Designing a minibinder against a DsbA family protein

The target is a DsbA family protein from Gammaproteobacteria, possibly a single domain of it: MLRFTLLLLISLFGINTHAADLKQSKSNFIEGKHYQALEAPLINMGAPVVEFMYYGCRACFQLVPAVAEWSHTKKIDVLLVPVHSESAMVEEARLFHTFDVMGVLGKMYEEGFIIVQTDKSKLQGTDRVNSFLDKNGVDKEKFWTVWKSQEVNQRLAGSAALTRQAKIIKTPTFVVHGTYKVDVESLGSVEELFELLNYLVAMQPKSAPVLLKKPG

The starting minibinder is: SKIYKKMDELLELAKDAKDEKDKEKYAKEFRKLMKEVKEDFKKHGFKSKFSSFLKEILSDSSLDFLK

A model of the two together, with the target as the first chain:
Amino acid sequence: MLRFTLLLLISLFGINTHAADLKQSKSNFIEGKHYQALEAPLINMGAPVVEFMYYGCRACFQLVPAVAEWSHTKKIDVLLVPVHSESAMVEEARLFHTFDVMGVLGKMYEEGFIIVQTDKSKLQGTDRVNSFLDKNGVDKEKFWTVWKSQEVNQRLAGSAALTRQAKIIKTPTFVVHGTYKVDVESLGSVEELFELLNYLVAMQPKSAPVLLKKPG
Amino acid sequence: SKIYKKMDELLELAKDAKDEKDKEKYAKEFRKLMKEVKEDFKKHGFKSKFSSFLKEILSDSSLDFLK
């Protein structure tokens, strides 16, 4: 009788240990301060975490190694969404979506940040873009075909709508389970950011997201 | 650590350089520092010496186009 009770408790303790590992940082995080629930939750994102970024975002670029290591170590997918409106940062967002559709975003993710932040004039005009593509071994004919495609147009309409719906006013911004928008500026360290992301991922989502392709 | 400030400085130097050779030099130095940060996170995880400097990273976080 006591031996079976001990085995049951050991099994429950093991389960609780895994849940506790995901929740170990929750005690210091306050809704309305560190994160807030979206008024209009994002649906069908296909990943538990969405990062809103743009190629001109210095902080986004500097955070790339930490996000990549966290995503890999925790086995938590991060979907990248380029921030833009119908008129602002549209070409940078189109560049991002074009590389993603071509399957070269992993190779070109950092190169997009570098070219935009060091010499954006190299993206002005077909000849300069072709030079940039050539230096990086990207197929120019395929690039321009995808750039003009309906798939990229639909992705642009989607990322503009997501930017508005999530009310993105700064980057990077993380949204967890399509529900919890993180205020990165309320946090003191990269470690504290990922403790909060662990905490929010461990929460039950208000609706189940549909899993899509992992970026990069 | 001062690595994020140095990375920032290298990007500004590359942006402001008038000579293409200098732009490429500063971008190469930036890539070297980025590789160092990647390797440290890979080796030490969130105990990386680069994990504590969020405020220095956030220097350019606002999006004026939403005002």
């Amino acid at each position: 009788m006591l031996r079976f009770t001990l085995l049951l408790l050991i099994s429950l303790f093991g389960i609780n240990t895994h849940a506790a590992d995901l929740k170990q940082s929750k005690s210091n995080f306050i809704e309305g301060k560190h994160y807030q629930a979206l008024e209009a939750p994002l649906i069908n994102m296909g990943a538990p975490v969405v990062e809103f970024m743009y190629y001109g975002c210095r902080a986004c670029f500097q955070l790339v190694p930490a996000v990549a290591e966290w995503s890999h170590t925790k086995k938590i997918d991060v979907l990248l969404v380029p921030v833009h409106s119908e008129s602002a940062m549209v070409e940078e967002a189109r560049l991002f979506h074009t590389f993603d559709v071509m399957g070269v975003l992993g190779k070109m993710y950092e190169e997009g940040f570098i070219i935009v932040q060091t010499d954006k004039s190299k993206l002005q005009g077909t000849d300069r873009v072709n030079s940039f593509l050539d230096k990086n071994g990207v197929d120019k004919e395929k690039f321009w075909t995808v750039w003009k495609s309906q798939e990229v147009n639909q992705r642009l309409a989607g990322s503009a709508a997501l930017t508005r719906q999530a009310k993105i006013i700064k980057t990077p911004t993380f949204v967890v389970h399509g529900t919890y928008k993180v205020d990165v500026e309320s946090l003191g360290s990269v470690e504290e950011l990922f403790e909060l992301l662990n905490y929010l991922v461990a929460m039950q989502p208000k609706s189940a997201p549909v899993l899509l392709k992992k970026p990069g | 650590s001062k690595i994020y400030k140095k990375m920032d400085e290298l990007l500004e130097l590359a942006k402001d350089a008038k000579d293409e050779k200098d732009k490429e030099k500063y971008a190469k130095e930036f890539r070297k520092l980025m590789k160092e940060v990647k390797e440290d996170f890979k080796k030490h995880g969130f105990k990386s010496k680069f994990s504590s400097f969020l405020k220095e990273i956030l220097s350019d976080s606002s999006l004026d186009f939403l005002k």

All structures and outcomes described here come from a computer model, not from measurement, and real binding may differ.

What happens when the binder receives D8->W + L66->E? The pair is predicted to weaken binding. In the binder's first helix, D8 forms a salt bridge with target R58, whereas tryptophan only lies against it. In the binder's tail, L66 touches target I168, and glutamate finds no lasting partner. Giving up a charge pair or a hydrophobic contact could each be costly, and this mutant cannot separate them.

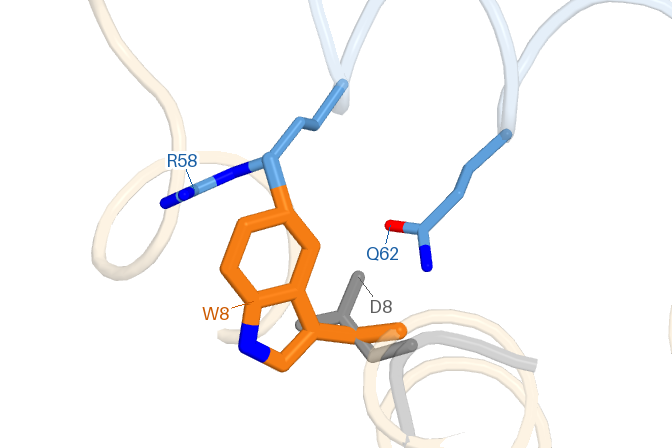
D8->W is shown near target R58 and Q62, with the old side chain in gray, the new one in orange and target residues in blue. Here and below, any dashes link polar atoms that lie close in one sampled model; a bond that most other predictions lack is treated as absent in the text.

Does L58->M, in the binder's third helix, make a difference? The computed outcome is about the same. Methionine keeps leucine's contacts with target V184 and E185 and also reaches P172. One flexible, nonpolar side chain seems to stand in for another, and the starting design remains the running best.

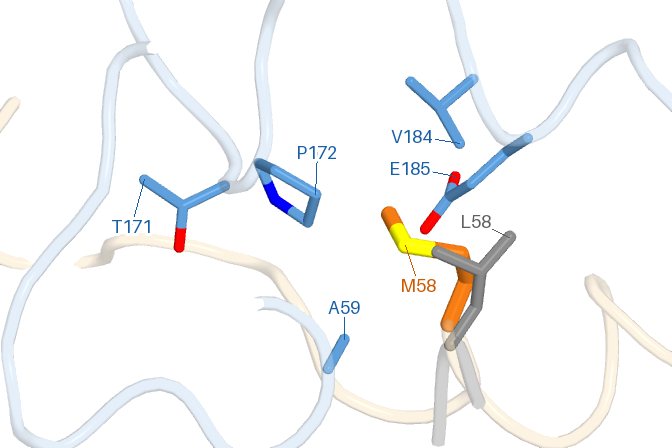
L58->M is shown with target P172, V184 and E185.

How does the binder's tail respond to L63->F? Predicted binding is essentially unchanged. Leucine lies against target Y54, I169, K170 and T171, with a backbone hydrogen bond to I169. Phenylalanine preserves all this and extends to V83 and M89, so the contacts do not explain why nothing is gained.

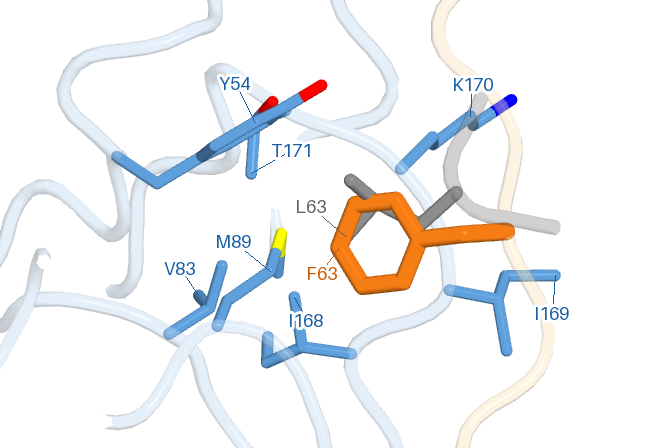
L63->F is shown with target Y54, V83, M89 and I169.

What do L11->D + L54->F + F65->H do together? They are computed to be strongly unfavorable, and the model can no longer place the binder reliably. Beforehand, binder L11 rests on target R58 and F61, binder L54 on V184, L187 and S189, and binder F65 on a patch including V83 and M89. Added charge, bulk or polarity could each disturb these largely hydrophobic contacts, but there is no trustworthy new structure to consult.

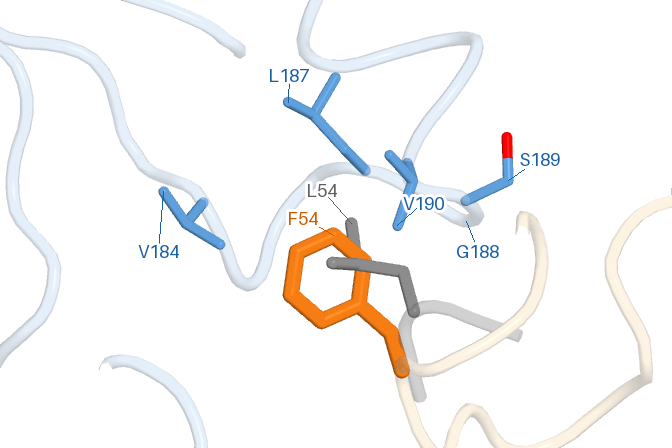
L54->F is shown with target V184, L187 and S189.

What about a branched side chain in the tail, L63->I? Again the prediction hardly moves. Isoleucine retains leucine's contacts, including the backbone bond to target I169, and adds V83. In this arrangement of the tail, leucine, isoleucine and phenylalanine appear interchangeable.

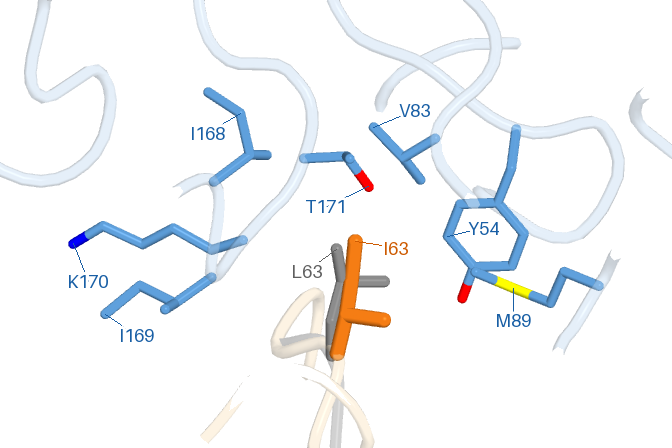
L63->I is shown with target Y54, V83 and I169.

Where do R31->K + F41->L + L58->Y leave the design? Their combined effect is computed to be neutral. In the binder's second helix, lysine keeps arginine's salt bridge to target E111 and its contact with I114, while leucine covers target A66 and E69 as phenylalanine did, and touches P65. Binder Y58 stays on target V184 and E185 and adds hydrogen bonds to the backbone of T171 and P172. Those bonds bring no net benefit in this company, and the starting design stays.

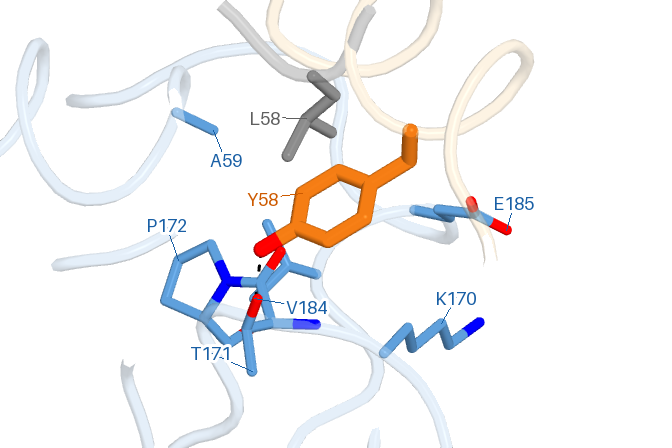
L58->Y is shown with target T171, P172, V184 and E185.

What comes of M34->F, in the binder's second helix? It is predicted to strengthen binding. Methionine touches target F61 and P65, and phenylalanine spreads onto V64 and E110 as well. A broad, rigid ring probably covers this mostly nonpolar surface more fully than a slender chain can. The mutation acts alone, so the credit is its own, and this mutant becomes the running best.

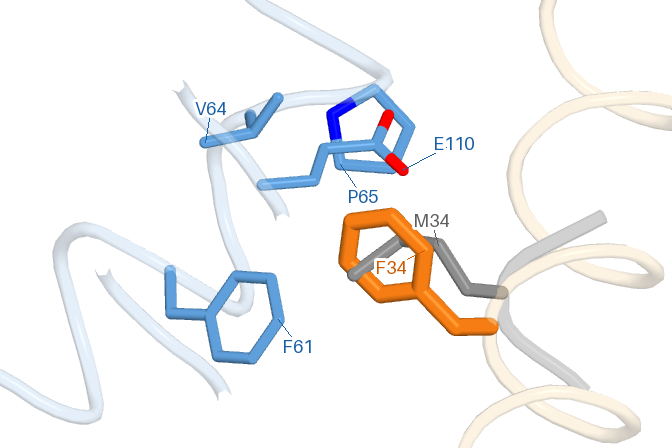
M34->F is shown with target F61, V64, P65 and E110.

With F34 in place, how does the binder take D8->S? No real change in binding is predicted. The salt bridge to target R58 disappears, and serine hydrogen-bonds to target Q62 instead. The bridge therefore looks dispensable, at least when another polar contact replaces it. The running best keeps D8.

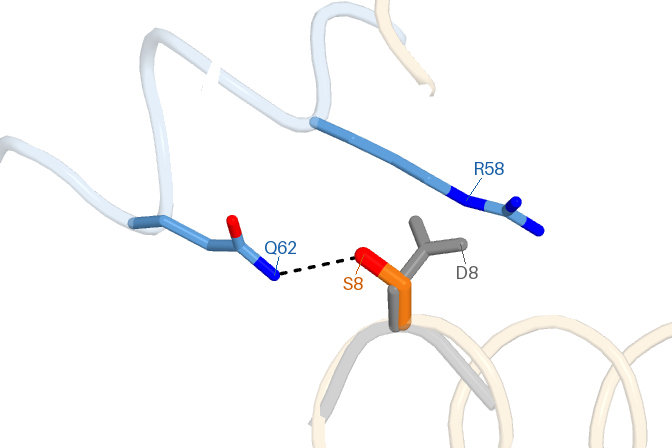
D8->S is shown with target R58 and Q62.

What follows from M7->Q + K42->R + L63->R? The combination is computed to be favorable and becomes the running best. Binder Q7 hydrogen-bonds to target Q62, which methionine merely touched, while position 42 only grazes target E69 with either side chain. The biggest rearrangement is in the tail. Binder L63 lay on target Y54, V83 and M89, but arginine forms a salt bridge with E185 and hydrogen bonds to the backbone of T171, despite the like charge of K170 nearby. Binder F65 now occupies the patch that leucine has left. This polar anchoring may explain the gain, though the mutations are not tested separately.

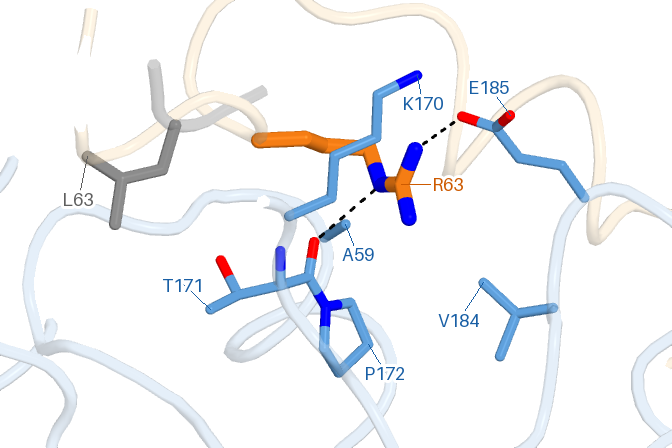
L63->R is shown with target K170, T171 and E185, with the old binder laid onto the new pose.

What is the effect of the aromatic set F41->Y + L54->Y + S62->F? It is predicted to weaken binding greatly, and the binder shifts on the target. Binder Y41 stays on target A66 and E69 but loses V190. Binder L54 sat among target L63, L187, S189 and V190, where tyrosine makes no stable contact. Binder S62 hydrogen-bonded to target Y54 and the backbone of R58, whereas phenylalanine just leans on K170. Both mutants with a ring at binder position 54 fare badly, hinting at limited room, although each carries other mutations.

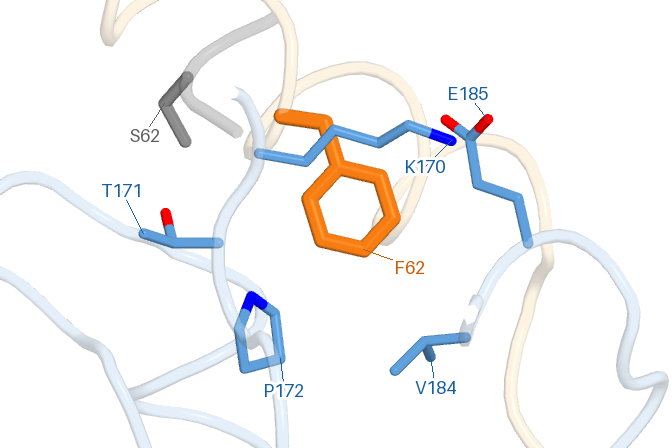
S62->F is shown with target K170, T171 and E185, with the old binder laid onto the new pose.

How does the design fare with Y4->K + V37->A + F65->Q? The computed result is highly unfavorable, with a displaced pose. Binder Y4 rested on target Q62 and made a backbone hydrogen bond to it, while lysine sits near the like charge of target R58. Alanine at binder position 37 loses valine's hold on target P65. Binder Q65 only brushes target I169 and K170, abandoning the Y54, V83 and M89 patch that phenylalanine covered. Lost hydrophobic burial and charge repulsion are both plausible causes.

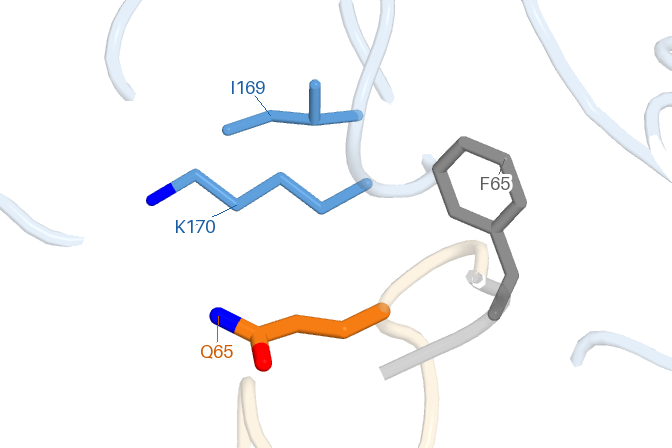
F65->Q is shown with target I169 and K170, with the old binder laid onto the new pose.

And F30->Q + D64->Y? A large weakening of binding is predicted. Binder F30, in the second helix, spans target F61 and I114, and glutamine touches only F61. In the tail, tyrosine keeps aspartate's contact with target K170 and adds a hydrogen bond to E185, but removes a negative charge beside that lysine. Binder Q7 also loses its bond to target Q62. A polar amide on a hydrophobic surface is a reasonable suspect, though either mutation could be responsible.

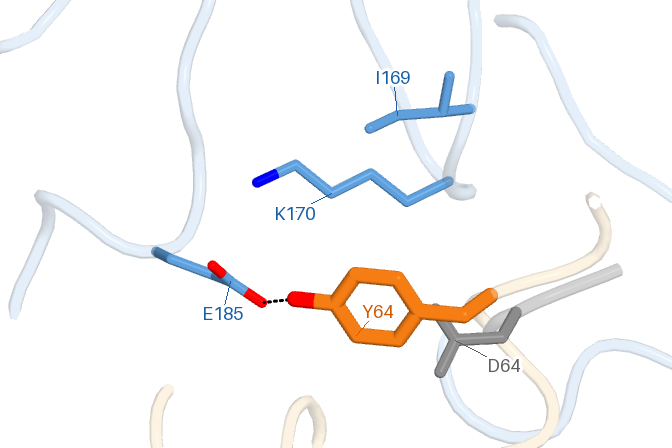
D64->Y is shown with target I169, K170 and E185.

What does K15->F do in the binder's first helix? It leaves predicted binding about where it was. Lysine sits near the positive charge of target R58, and phenylalanine removes that pairing but only skims target V116, Q117 and T118. The repulsion may be mild and the ring too exposed to contribute, so the running best keeps K15.

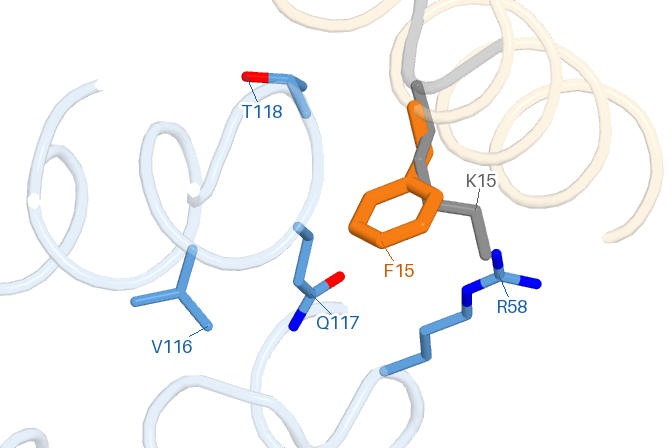
K15->F is shown with target R58, V116, Q117 and T118.

What happens when two binder rings are replaced, F46->I + F65->L? The pair is predicted to strengthen binding and becomes the running best. In the loop after the second helix, isoleucine keeps phenylalanine's contacts with target E191 and F194 and adds W70, while neighboring binder K47 gains a salt bridge to E191. Binder L65 covers much the same patch as phenylalanine, including target Y54, V83 and M89, and gains a backbone hydrogen bond to I169. Smaller hydrophobic side chains may let these loops settle more closely, though neither mutation can be credited alone.

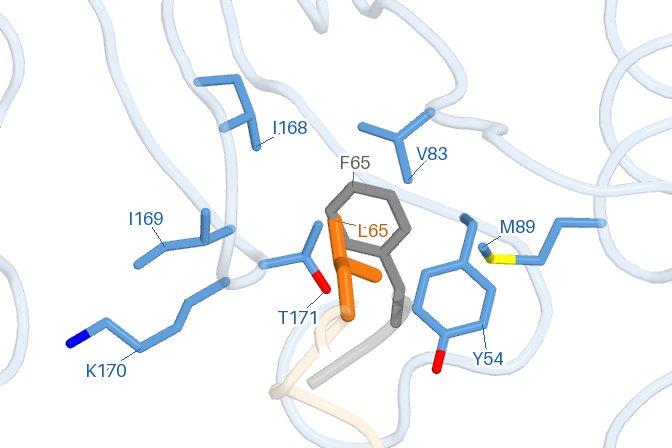
F65->L is shown with target Y54, V83, M89 and I169.

How does the binder respond to R63->K, which preserves the charge? The swap is computed to be unfavorable. Arginine's salt bridge to target E185 and hydrogen bonds to T171 vanish, and lysine has only glancing contact with target Y54 and I169 through T171. Binder S62 loses its hydrogen bonds too. Positive charge alone seems insufficient, probably because lysine lacks arginine's flat guanidinium group, which can bond in several directions at once.

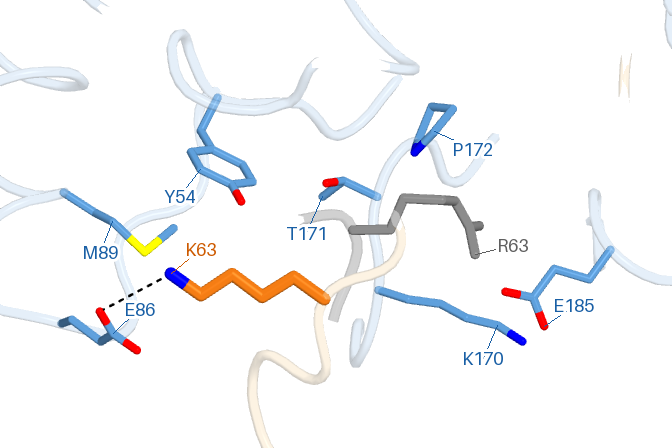
R63->K is shown with target Y54, K170, T171 and E185.

What of R63->Y at the same binder position? Binding is predicted to weaken sharply. Tyrosine scarcely meets target I169 and K170 and replaces none of arginine's bonds. The hydrogen bonds from binder S62 go, as does the backbone bond from binder L65 to target I169. Phenylalanine was tolerated here in the earlier tail arrangement, so a ring is not harmful in itself. More likely, the rearranged tail depends on arginine to hold it in place.

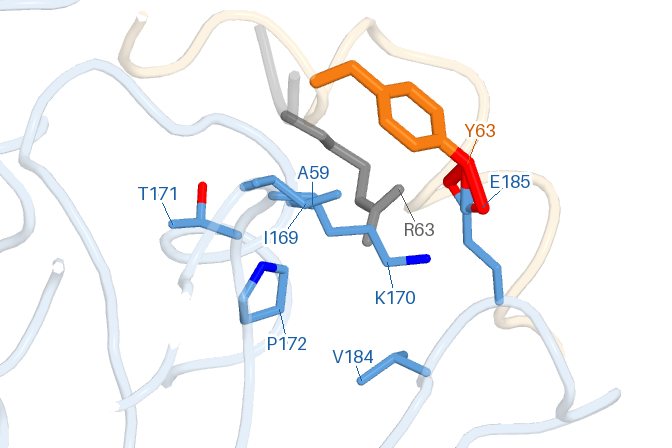
R63->Y is shown with target I169, K170, T171 and E185.

The best design overall carries M7->Q + M34->F + K42->R + F46->I + L63->R + F65->L. It has a confidently modelled interface and is predicted to bind far more strongly than the starting design.

Its sequence is: SKIYKKQDELLELAKDAKDEKDKEKYAKEFRKLFKEVKEDFRKHGIKSKFSSFLKEILSDSSRDLLK

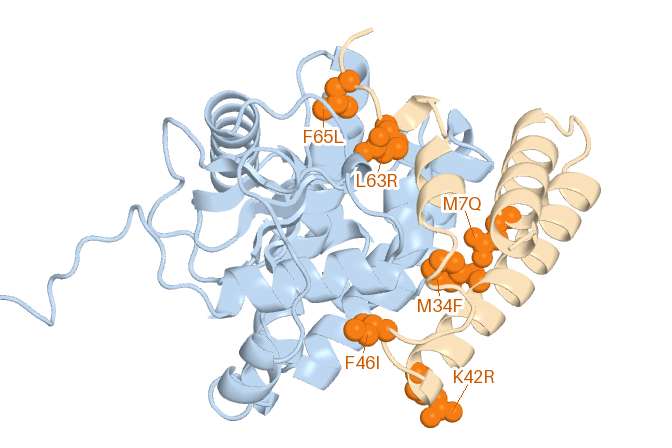
The final complex is shown with the target in pale blue, the binder in pale orange and the side chains that differ from the start as orange spheres.

So what does this target want from a binder? The predictions favor hydrophobic cover of the target helix bearing F61, V64 and P65, most clearly by phenylalanine at binder position 34, with F30 and V37 alongside. They also favor arginine at binder position 63, bonded to target E185 and T171. Less certainly, because these residues were changed only in combination, they favor leucine at binder position 65 on target Y54, V83 and M89, isoleucine at 46 against target W70 and F194, leucine at 54 beside target L187 and V190, and a hydrogen-bonding glutamine at 7 facing target Q62.

Binder positions 8, 15 and 58 appear more forgiving, and extra contacts do not always improve the prediction. Once the tail is anchored by arginine, the predictions argue against lysine or tyrosine in its place. Judging from combined mutants, they also discourage polar or charged side chains at binder positions 11, 30 and 65, and aromatic rings at 54 and 62.